The starting design was a 122-residue nanobody that sat with all three CDR loops against a largely hydrophobic, helical face of its target, the RNase III domain of ribonuclease 3 from Onion yellows phytoplasma. All structures and binding effects here were computed, not measured.

Target: IQTLFQTLNITPQNLTLYKQALTHSSYSNEQNPPQEDNERLEFLGDAIVGLLMADYLYSQSKEDEGIMTKKRAQAVCERSLTIYAHNIELQNYLLLGKGEKNKDFNAKSIIADTFEALFGAIYLDLG

Starting nanobody: ELQLVESGGGLVQAGGSLTVSCAASGRILIVLEMAWSRQAPGKERELVAGIDIFGDINYADTVKGRFTISRDNAKNTLYLQMNSLKPEDTAMYYCAAEFILVYNFRVNPWYWGQGTQVTVSG

This is the structural model for those sequences.
């Protein structure tokens, strides 16, 4: 996890937020008692990533709102979020339950959700 | 660290073709726009072509119809196909990119590569 903070160029103040952001529900459900998962952080992070893209789109051009809305959706879709997550090797830090770990093909939705949850954690910790 | 590394430059005859590429690596969170600029000896740097994360493309009038920009977002690689080259296209070609850093929620200033020389003779 320290490598992730170096990659992001941040100094975390509350490590619990980042551990929560990296915890998929499959992992938390296997704990006794269950740990907090990243779903609430993902909800918050979704809005933050959207705000970043809206701010960029507004500053970049004078395009109509309808076009900007479509572009924002494209920039924050699962495929795009997965690309961003892989850029920082986020898959290496994710806490998954045994069933999710054994799948060969992937966790694209899980990685994308984790990326948004990370934004939520950063916002609450450093905002 | 963020690195932009250009390659593919060289010497080519007028009317010829050349492809230059740029690989972005390091601490890249979100790559927004990538662009090629060029600087000829004694002249100011000028934008040649840009392509944003959405695929929207902009070309300088002097290269429109002759140059084609493209990018591979999964590999963070930028390409410039240059056809029908002229002596006035001789310049150092620089890759540039615009990024977002997560914690400040702001677009960062453009970052530039070291450049690759394209020389068009004849």
């Amino acid at each position: 996890i320290q490598t992730l903070f170096q990659t992001l160029n941040i100094t975390p103040q509350n490590l619990t937020l980042y551990k929560q952001a990296l915890t998929h529900s499959s992992y938390s459900n296997e704990q006794n008692p269950p740990q907090e998962d990243n779903e609430r952080l993902e909800f918050l992070g979704d809005a933050i990533v959207g705000l970043l893209m809206a701010d960029y789109l507004y500053s970049q051009s004078k395009e109509d709102e309808g076009i900007m809305t479509k572009k924002r959706a494209q920039a924050v879709c699962e495929r795009s979020l997965t690309i961003y997550a892989h850029n920082i090797e986020l898959q290496n830090y994710l806490l998954l339950g045994k069933g999710e770990k054994n799948k060969d093909f992937n966790a694209k939705s899980i990685i994308a959700d984790t990326f948004e949850a990370l934004f939520g954690a950063i916002y609450l910790d450093l905002g | 660290e963020l690195q932009l590394v250009e390659s593919g430059g060289g010497l080519v005859q007028a009317g010829g073709s050349l492809t230059v590429s740029c690989a972005a690596s390091g601490r890249i969170l979100i790559v927004l726009e990538m662009a090629w600029s060029r600087q000829a000896p004694g002249k100011e740097r000028e934008l040649v072509a840009g392509i944003d994360i959405f695929g929207d493309i902009n070309y300088a009038d002097t290269v429109k119809g002759r140059f084609t920009i493209s990018r591979d977002n999964a590999k963070n690689t930028l390409y410039l196909q240059m056809n029908s080259l002229k002596p006035e296209d001789t310049a150092m070609y620089y890759c540039a990119a615009e990024f977002i850093l997560v914690y400040n929620f702001r677009v960062n200033p453009w970052y530039w590569g070291q450049g690759t020389q394209v020389t068009v003779s004849g």

With each chain numbered sequentially, CDR1 laid L29, I30 and L32 across target residues including M53, Y56, Y84 and F115. In CDR2, F54 met target L57, K71 and A75, while CDR3 covered target I48, L52, F119, I122 and Y123. This was the first reference, meaning the best design so far.

## Design 1: I28G/F105L

Binder I28 only grazed target N87 and I88, while F105 rested on target I48, L52, F119 and Y123. Predicted binding for I28G/F105L versus the reference was stronger, and both mutations were kept.

In a shifted pose, G28 formed a backbone-to-backbone hydrogen bond with target T7, and L105 traded target L52 for I122. Losing a side chain may have let CDR1 approach more closely.

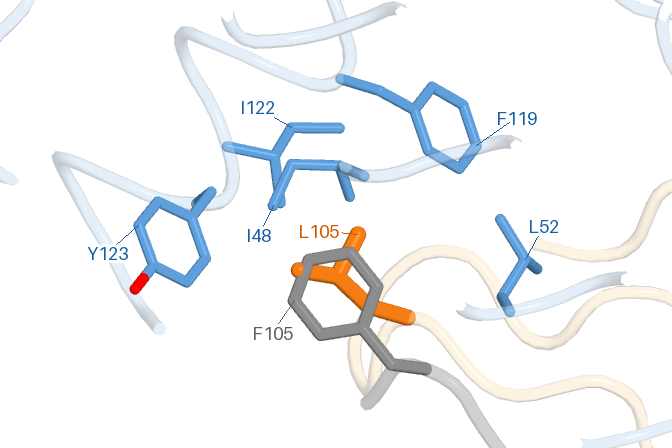
F105L, with the old side chain gray, the new one orange, and target I48, L52, F119, I122 and Y123 blue. Only one of the repeated predictions is pictured each time, with dashes for its possible hydrogen bonds; the text follows the consensus of the predictions, so the two can differ.

## Design 2: Y103L/R106Y

In CDR3, Y103 brushed target L8, N9 and I10, and R106 had no lasting partner. The variant was predicted to perform worse than the reference and was dropped. It could not be placed reliably, so contacts did not explain the loss.

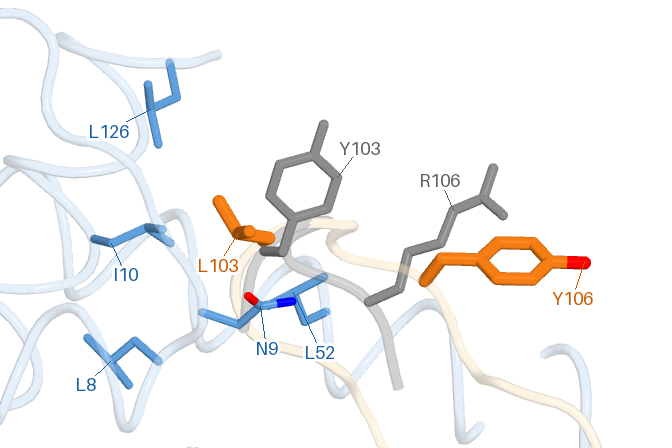
Y103L/R106Y with target L8, N9, I10, L52 and L126.

## Design 3: G28S/I53L/E98R

Binder G28 bonded to target T7, I53 lay against target S80, I83 and Y84, and E98 hydrogen-bonded to target Y56. These mutations were predicted to preserve affinity, and the reference stayed.

The pose moved: S28 lost the backbone bond, L53 met target M53 and Y84, and R98 skimmed target Y56 and Q60. New packing by binder L29 may have offset the lost bonds.

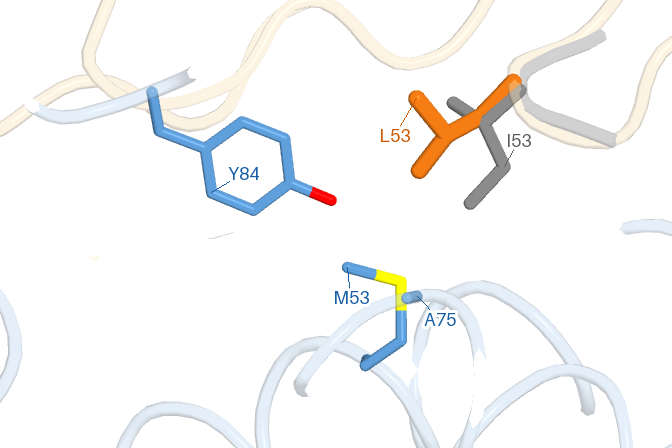
I53L with target M53, A75 and Y84, the old binder overlaid on the new pose.

## Design 4: L32F/D56S

Binder L32 leaned on target Y84, while D56 had no stable contact. In this variant, modelled binding was far weaker than in the reference, which stood. No dependable pose emerged, though phenylalanine may have been too bulky for this CDR1 site.

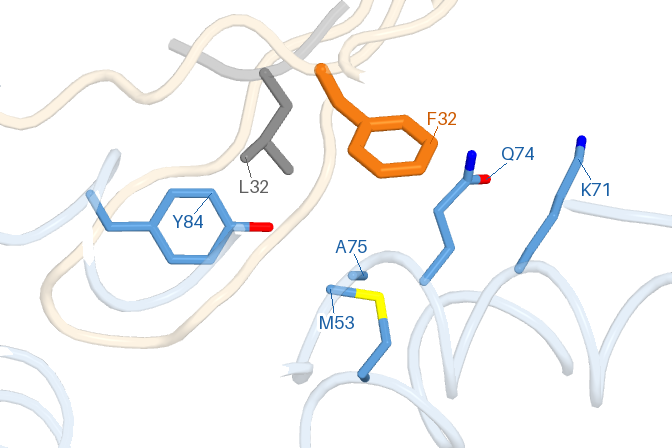
L32F with target M53, K71, Q74, A75 and Y84.

## Design 5: R27T/D56T

Binder R27 touched target N9 and hydrogen-bonded to the backbone of Q6; binder D56 was still unengaged. R27T/D56T and the reference came out equivalent in predicted binding, so neither mutation was kept.

With the pose shifted, T27 lay against target L8 and N9, and T56 grazed target K71. Fresh packing by binder L32 and F54 perhaps compensated for lost CDR1 hydrogen bonds.

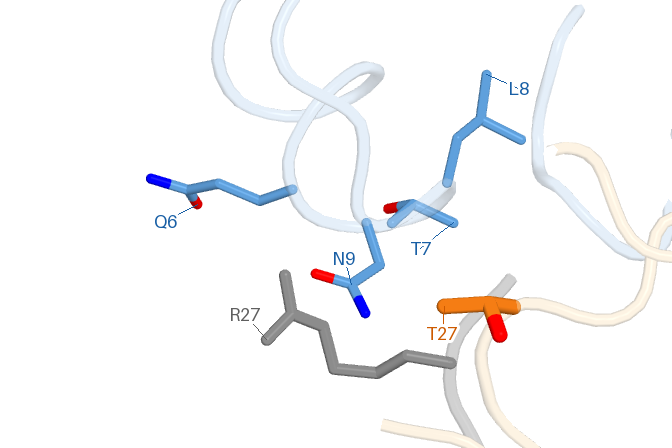
R27T with target Q6, T7, L8 and N9.

## Design 6: E33D/I53L/Y103R

Binder E33 lacked a steady partner, I53 sat on target S80, I83 and Y84, and Y103 brushed target L8 through I10. The variant performed better than the reference in the predictions and replaced it.

The nanobody resettled around target Y56, with D33 and the L53 backbone both hydrogen-bonding to it. Binder D33 and D52 bonded to target Q60, and R103 lay along target loop residues N9 and I10. The shorter aspartate plausibly suited this polar network, though no mutation was tested alone.

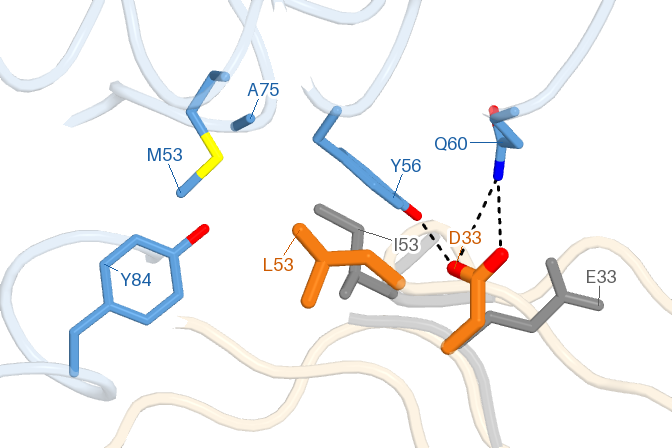
E33D/I53L with target M53, Y56, Q60 and Y84, the old binder overlaid on the new pose.

## Design 7: G28I/N108E

Binder G28 now lightly touched target T7, L8 and I88, while N108 made no consistent contact. G28I/N108E was predicted to reduce affinity sharply and was discarded. Its pose was uncertain, but the reference's arrangement may have left no room for the original isoleucine.

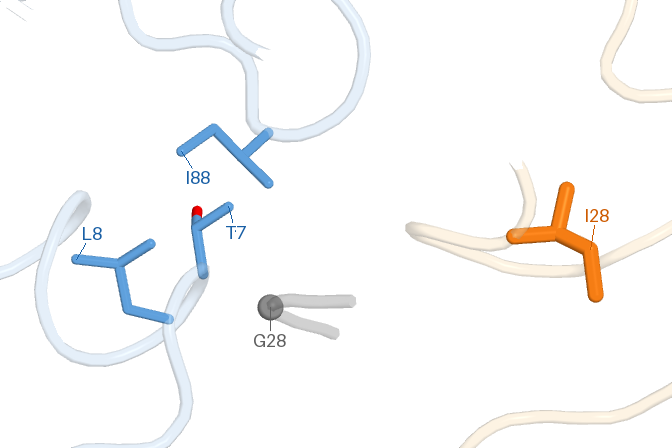
G28I overlaid on the earlier pose, with target T7, L8 and I88.

## Design 8: I30A/R103N/L105D

Binder I30 contacted target Y84 and F115, R103 met target N9 and I10, and L105 nestled among target F119, I122 and Y123. Computed binding in this variant was far weaker, leaving the reference in place.

There was no trustworthy pose. Putting a charge in a hydrophobic patch and trimming I30 were both plausible costs.

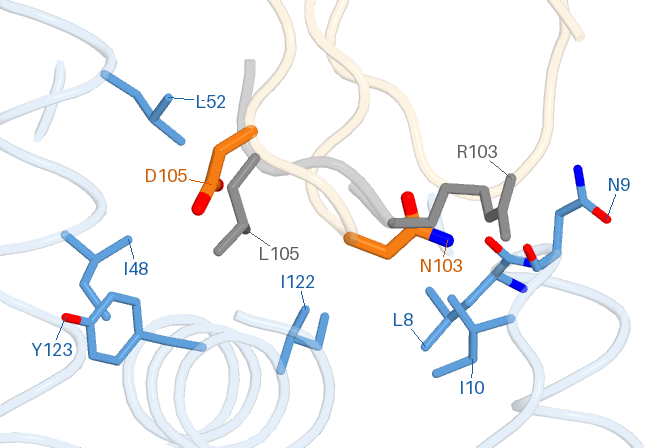
R103N/L105D overlaid on the earlier pose, with target N9, I10, I48, I122 and Y123.

## Design 9: G28I/F54H

Binder G28 skimmed target T7, L8 and I88, while F54 sat among target Y56, L57, K71, Q74 and A75. Versus the reference, predicted binding was much weaker, and the pair was dropped.

The variant had no reliable placement. Polar histidine may have replaced phenylalanine poorly, but G28I was also a suspect.

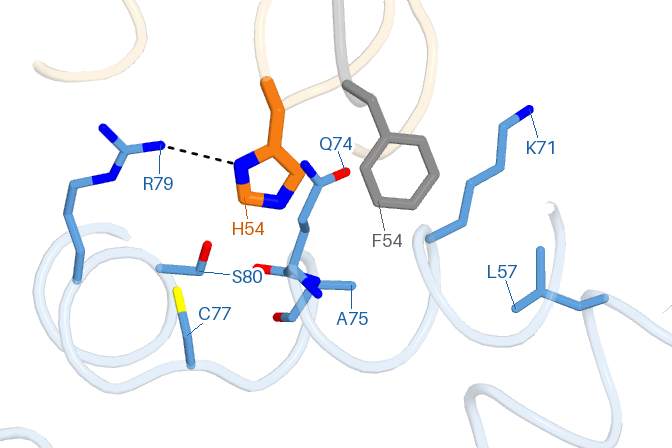
F54H with target L57, K71, Q74 and A75.

## Design 10: G28L/L32F

In CDR1, G28 grazed target T7, L8 and I88, and L32 pressed against target M53 and Y56. The variant was predicted to perform far worse than the reference and was set aside.

The pose changed, with L28 making a backbone hydrogen bond to target N87 and F32 scarcely touching that residue. Hydrogen bonds to target Y56 and Q60 were lost, suggesting that the added bulk displaced the loops.

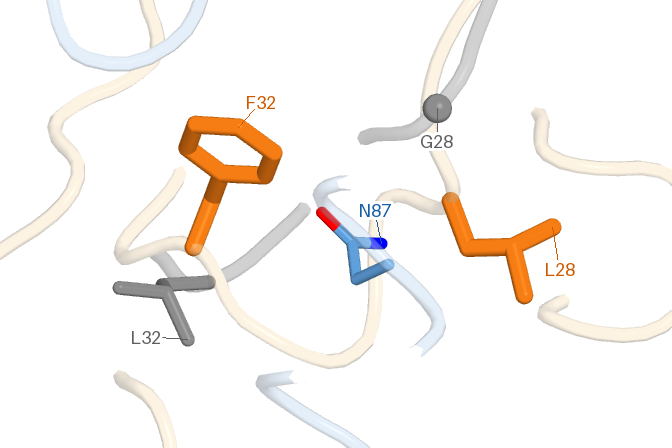
G28L/L32F with target N87, the old binder overlaid on the new pose.

## Design 11: D33V/D56E/V102Y

Binder D33 hydrogen-bonded to target Y56 and Q60, D56 now formed a salt bridge with target K71, and V102 touched target F119. The mutations were predicted to reduce affinity greatly, so the reference held.

V33 could not make those hydrogen bonds, E56 lost the salt bridge, and Y102 met target L8 instead. The dismantled polar network probably contributed.

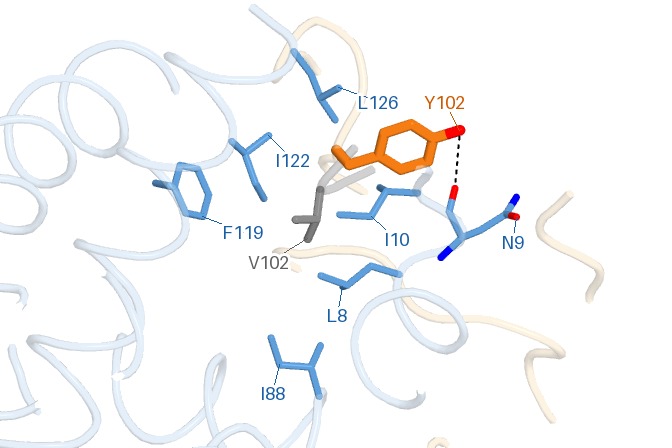
V102Y with target L8, I88, F119 and I122.

## Design 12: L53M/I100W

Binder L53 held target Y56 through packing and a backbone hydrogen bond, while I100 covered target L52 and M53. In this variant, modelled binding was much weaker than in the reference, and it was discarded. No clear pose formed; tryptophan may have been too large against that helix.

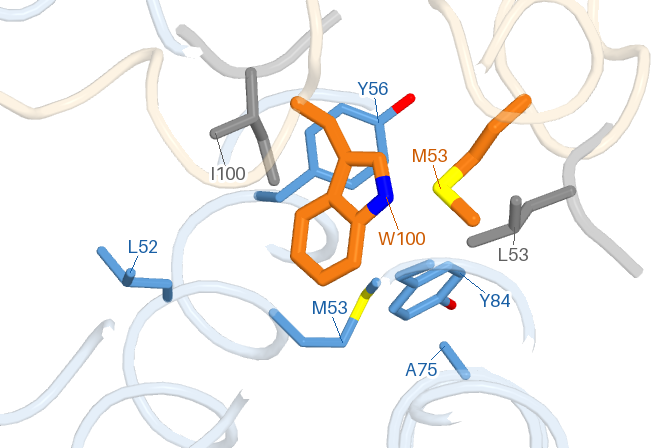
L53M/I100W with target L52, M53, Y56, A75 and Y84.

## Design 13: E98L/V102I

In CDR3, E98 barely reached target Y56, and V102 rested on target F119. Predicted binding versus the reference was stronger, and both mutations were carried forward.

L98 settled against target Y56 and Q60, and I102 reached target L8, F115 and F119. The extra nonpolar contact apparently outweighed two lost hydrogen bonds to target Q60.

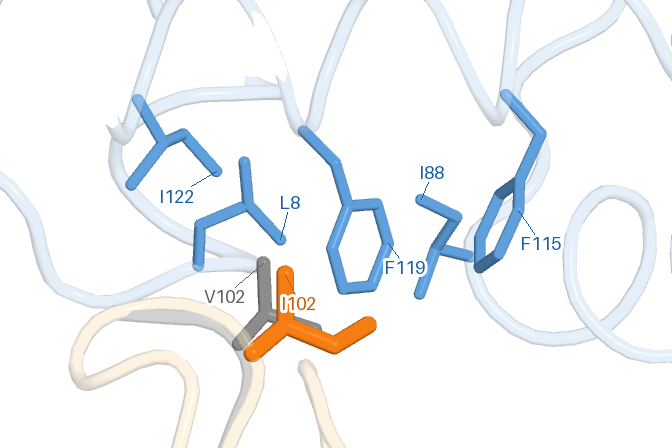
V102I with target L8, I88, F115, F119 and I122.

## Design 14: L32W/F54D/L105Y

Binder L32 lay on target M53 and Y56, F54 occupied the site around target L57 and A75, and L105 met target I48, F119, I122 and Y123. The variant performed far worse in the predictions, and the reference remained.

Its pose was unresolved. Crowding at binder positions 32 and 105, or a buried charge at 54, could have been responsible.

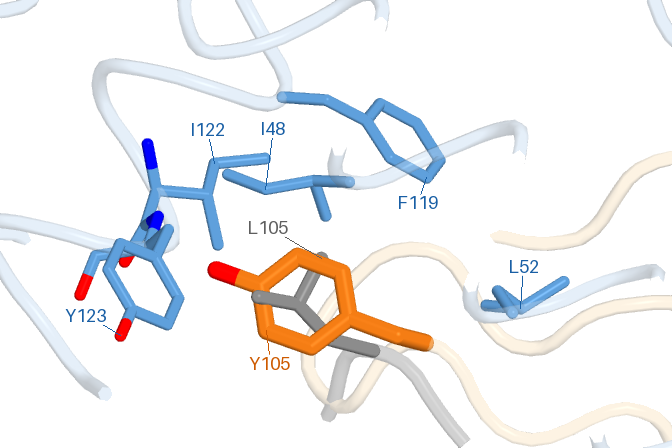
L105Y with target I48, L52, F119, I122 and Y123.

## Design 15: L98V/F99Y

Binder L98 touched target Y56 and Q60, while F99 had no persistent contact. L98V/F99Y was predicted to enhance affinity over the reference and was kept.

V98 only grazed target Q60, and Y99 remained unengaged, so local contacts did not explain the gain. It may have been indirect, since binder R27 gained hydrogen bonds to target N9 and the Q6 backbone.

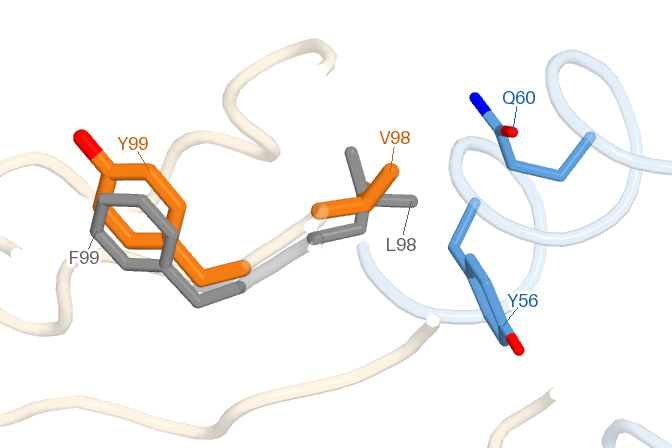
L98V/F99Y with target Y56 and Q60.

## What the predictions favored

Design 15 was the best overall, predicted to bind far better than the start, with a confidently modelled interface. It carried I28G/E33D/I53L/E98V/F99Y/V102I/Y103R/F105L.

Final nanobody: ELQLVESGGGLVQAGGSLTVSCAASGRGLIVLDMAWSRQAPGKERELVAGIDLFGDINYADTVKGRFTISRDNAKNTLYLQMNSLKPEDTAMYYCAAVYILIRNLRVNPWYWGQGTQVTVSG

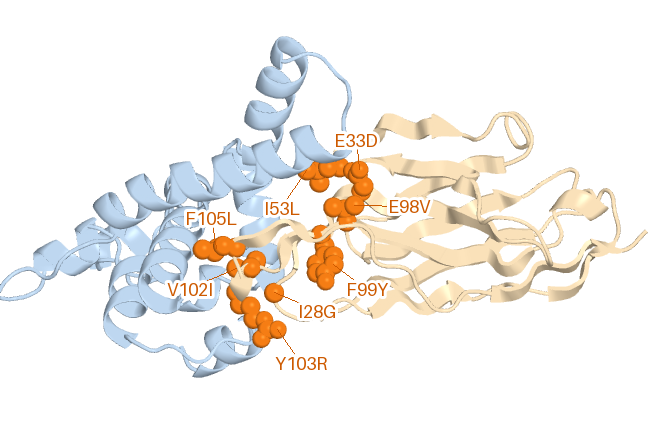
The final complex, with the target pale blue, the binder pale orange and the changed side chains as orange spheres.

Because mutations always came in groups, lessons about single positions were inferences. The predictions favored medium-sized aliphatic side chains on the target's helices: binder I30 on target Y84 and F115, L32 and I100 around target M53, and I102 and L105 around target F119. Binder F54 supplied an aromatic ring beside target L57 and A75.

Polar contacts framed that core. Binder D33 and the L53 backbone held target Y56, D52 and D56 paired with target K71, and R27, G28 and R103 engaged target Q6 through I10. The changes to avoid, by these predictions, were bulky residues at binder position 28, large rings at 32, 100 or 102, polar replacements at 54 or 105, and losing the aspartates at 33 and 56 together.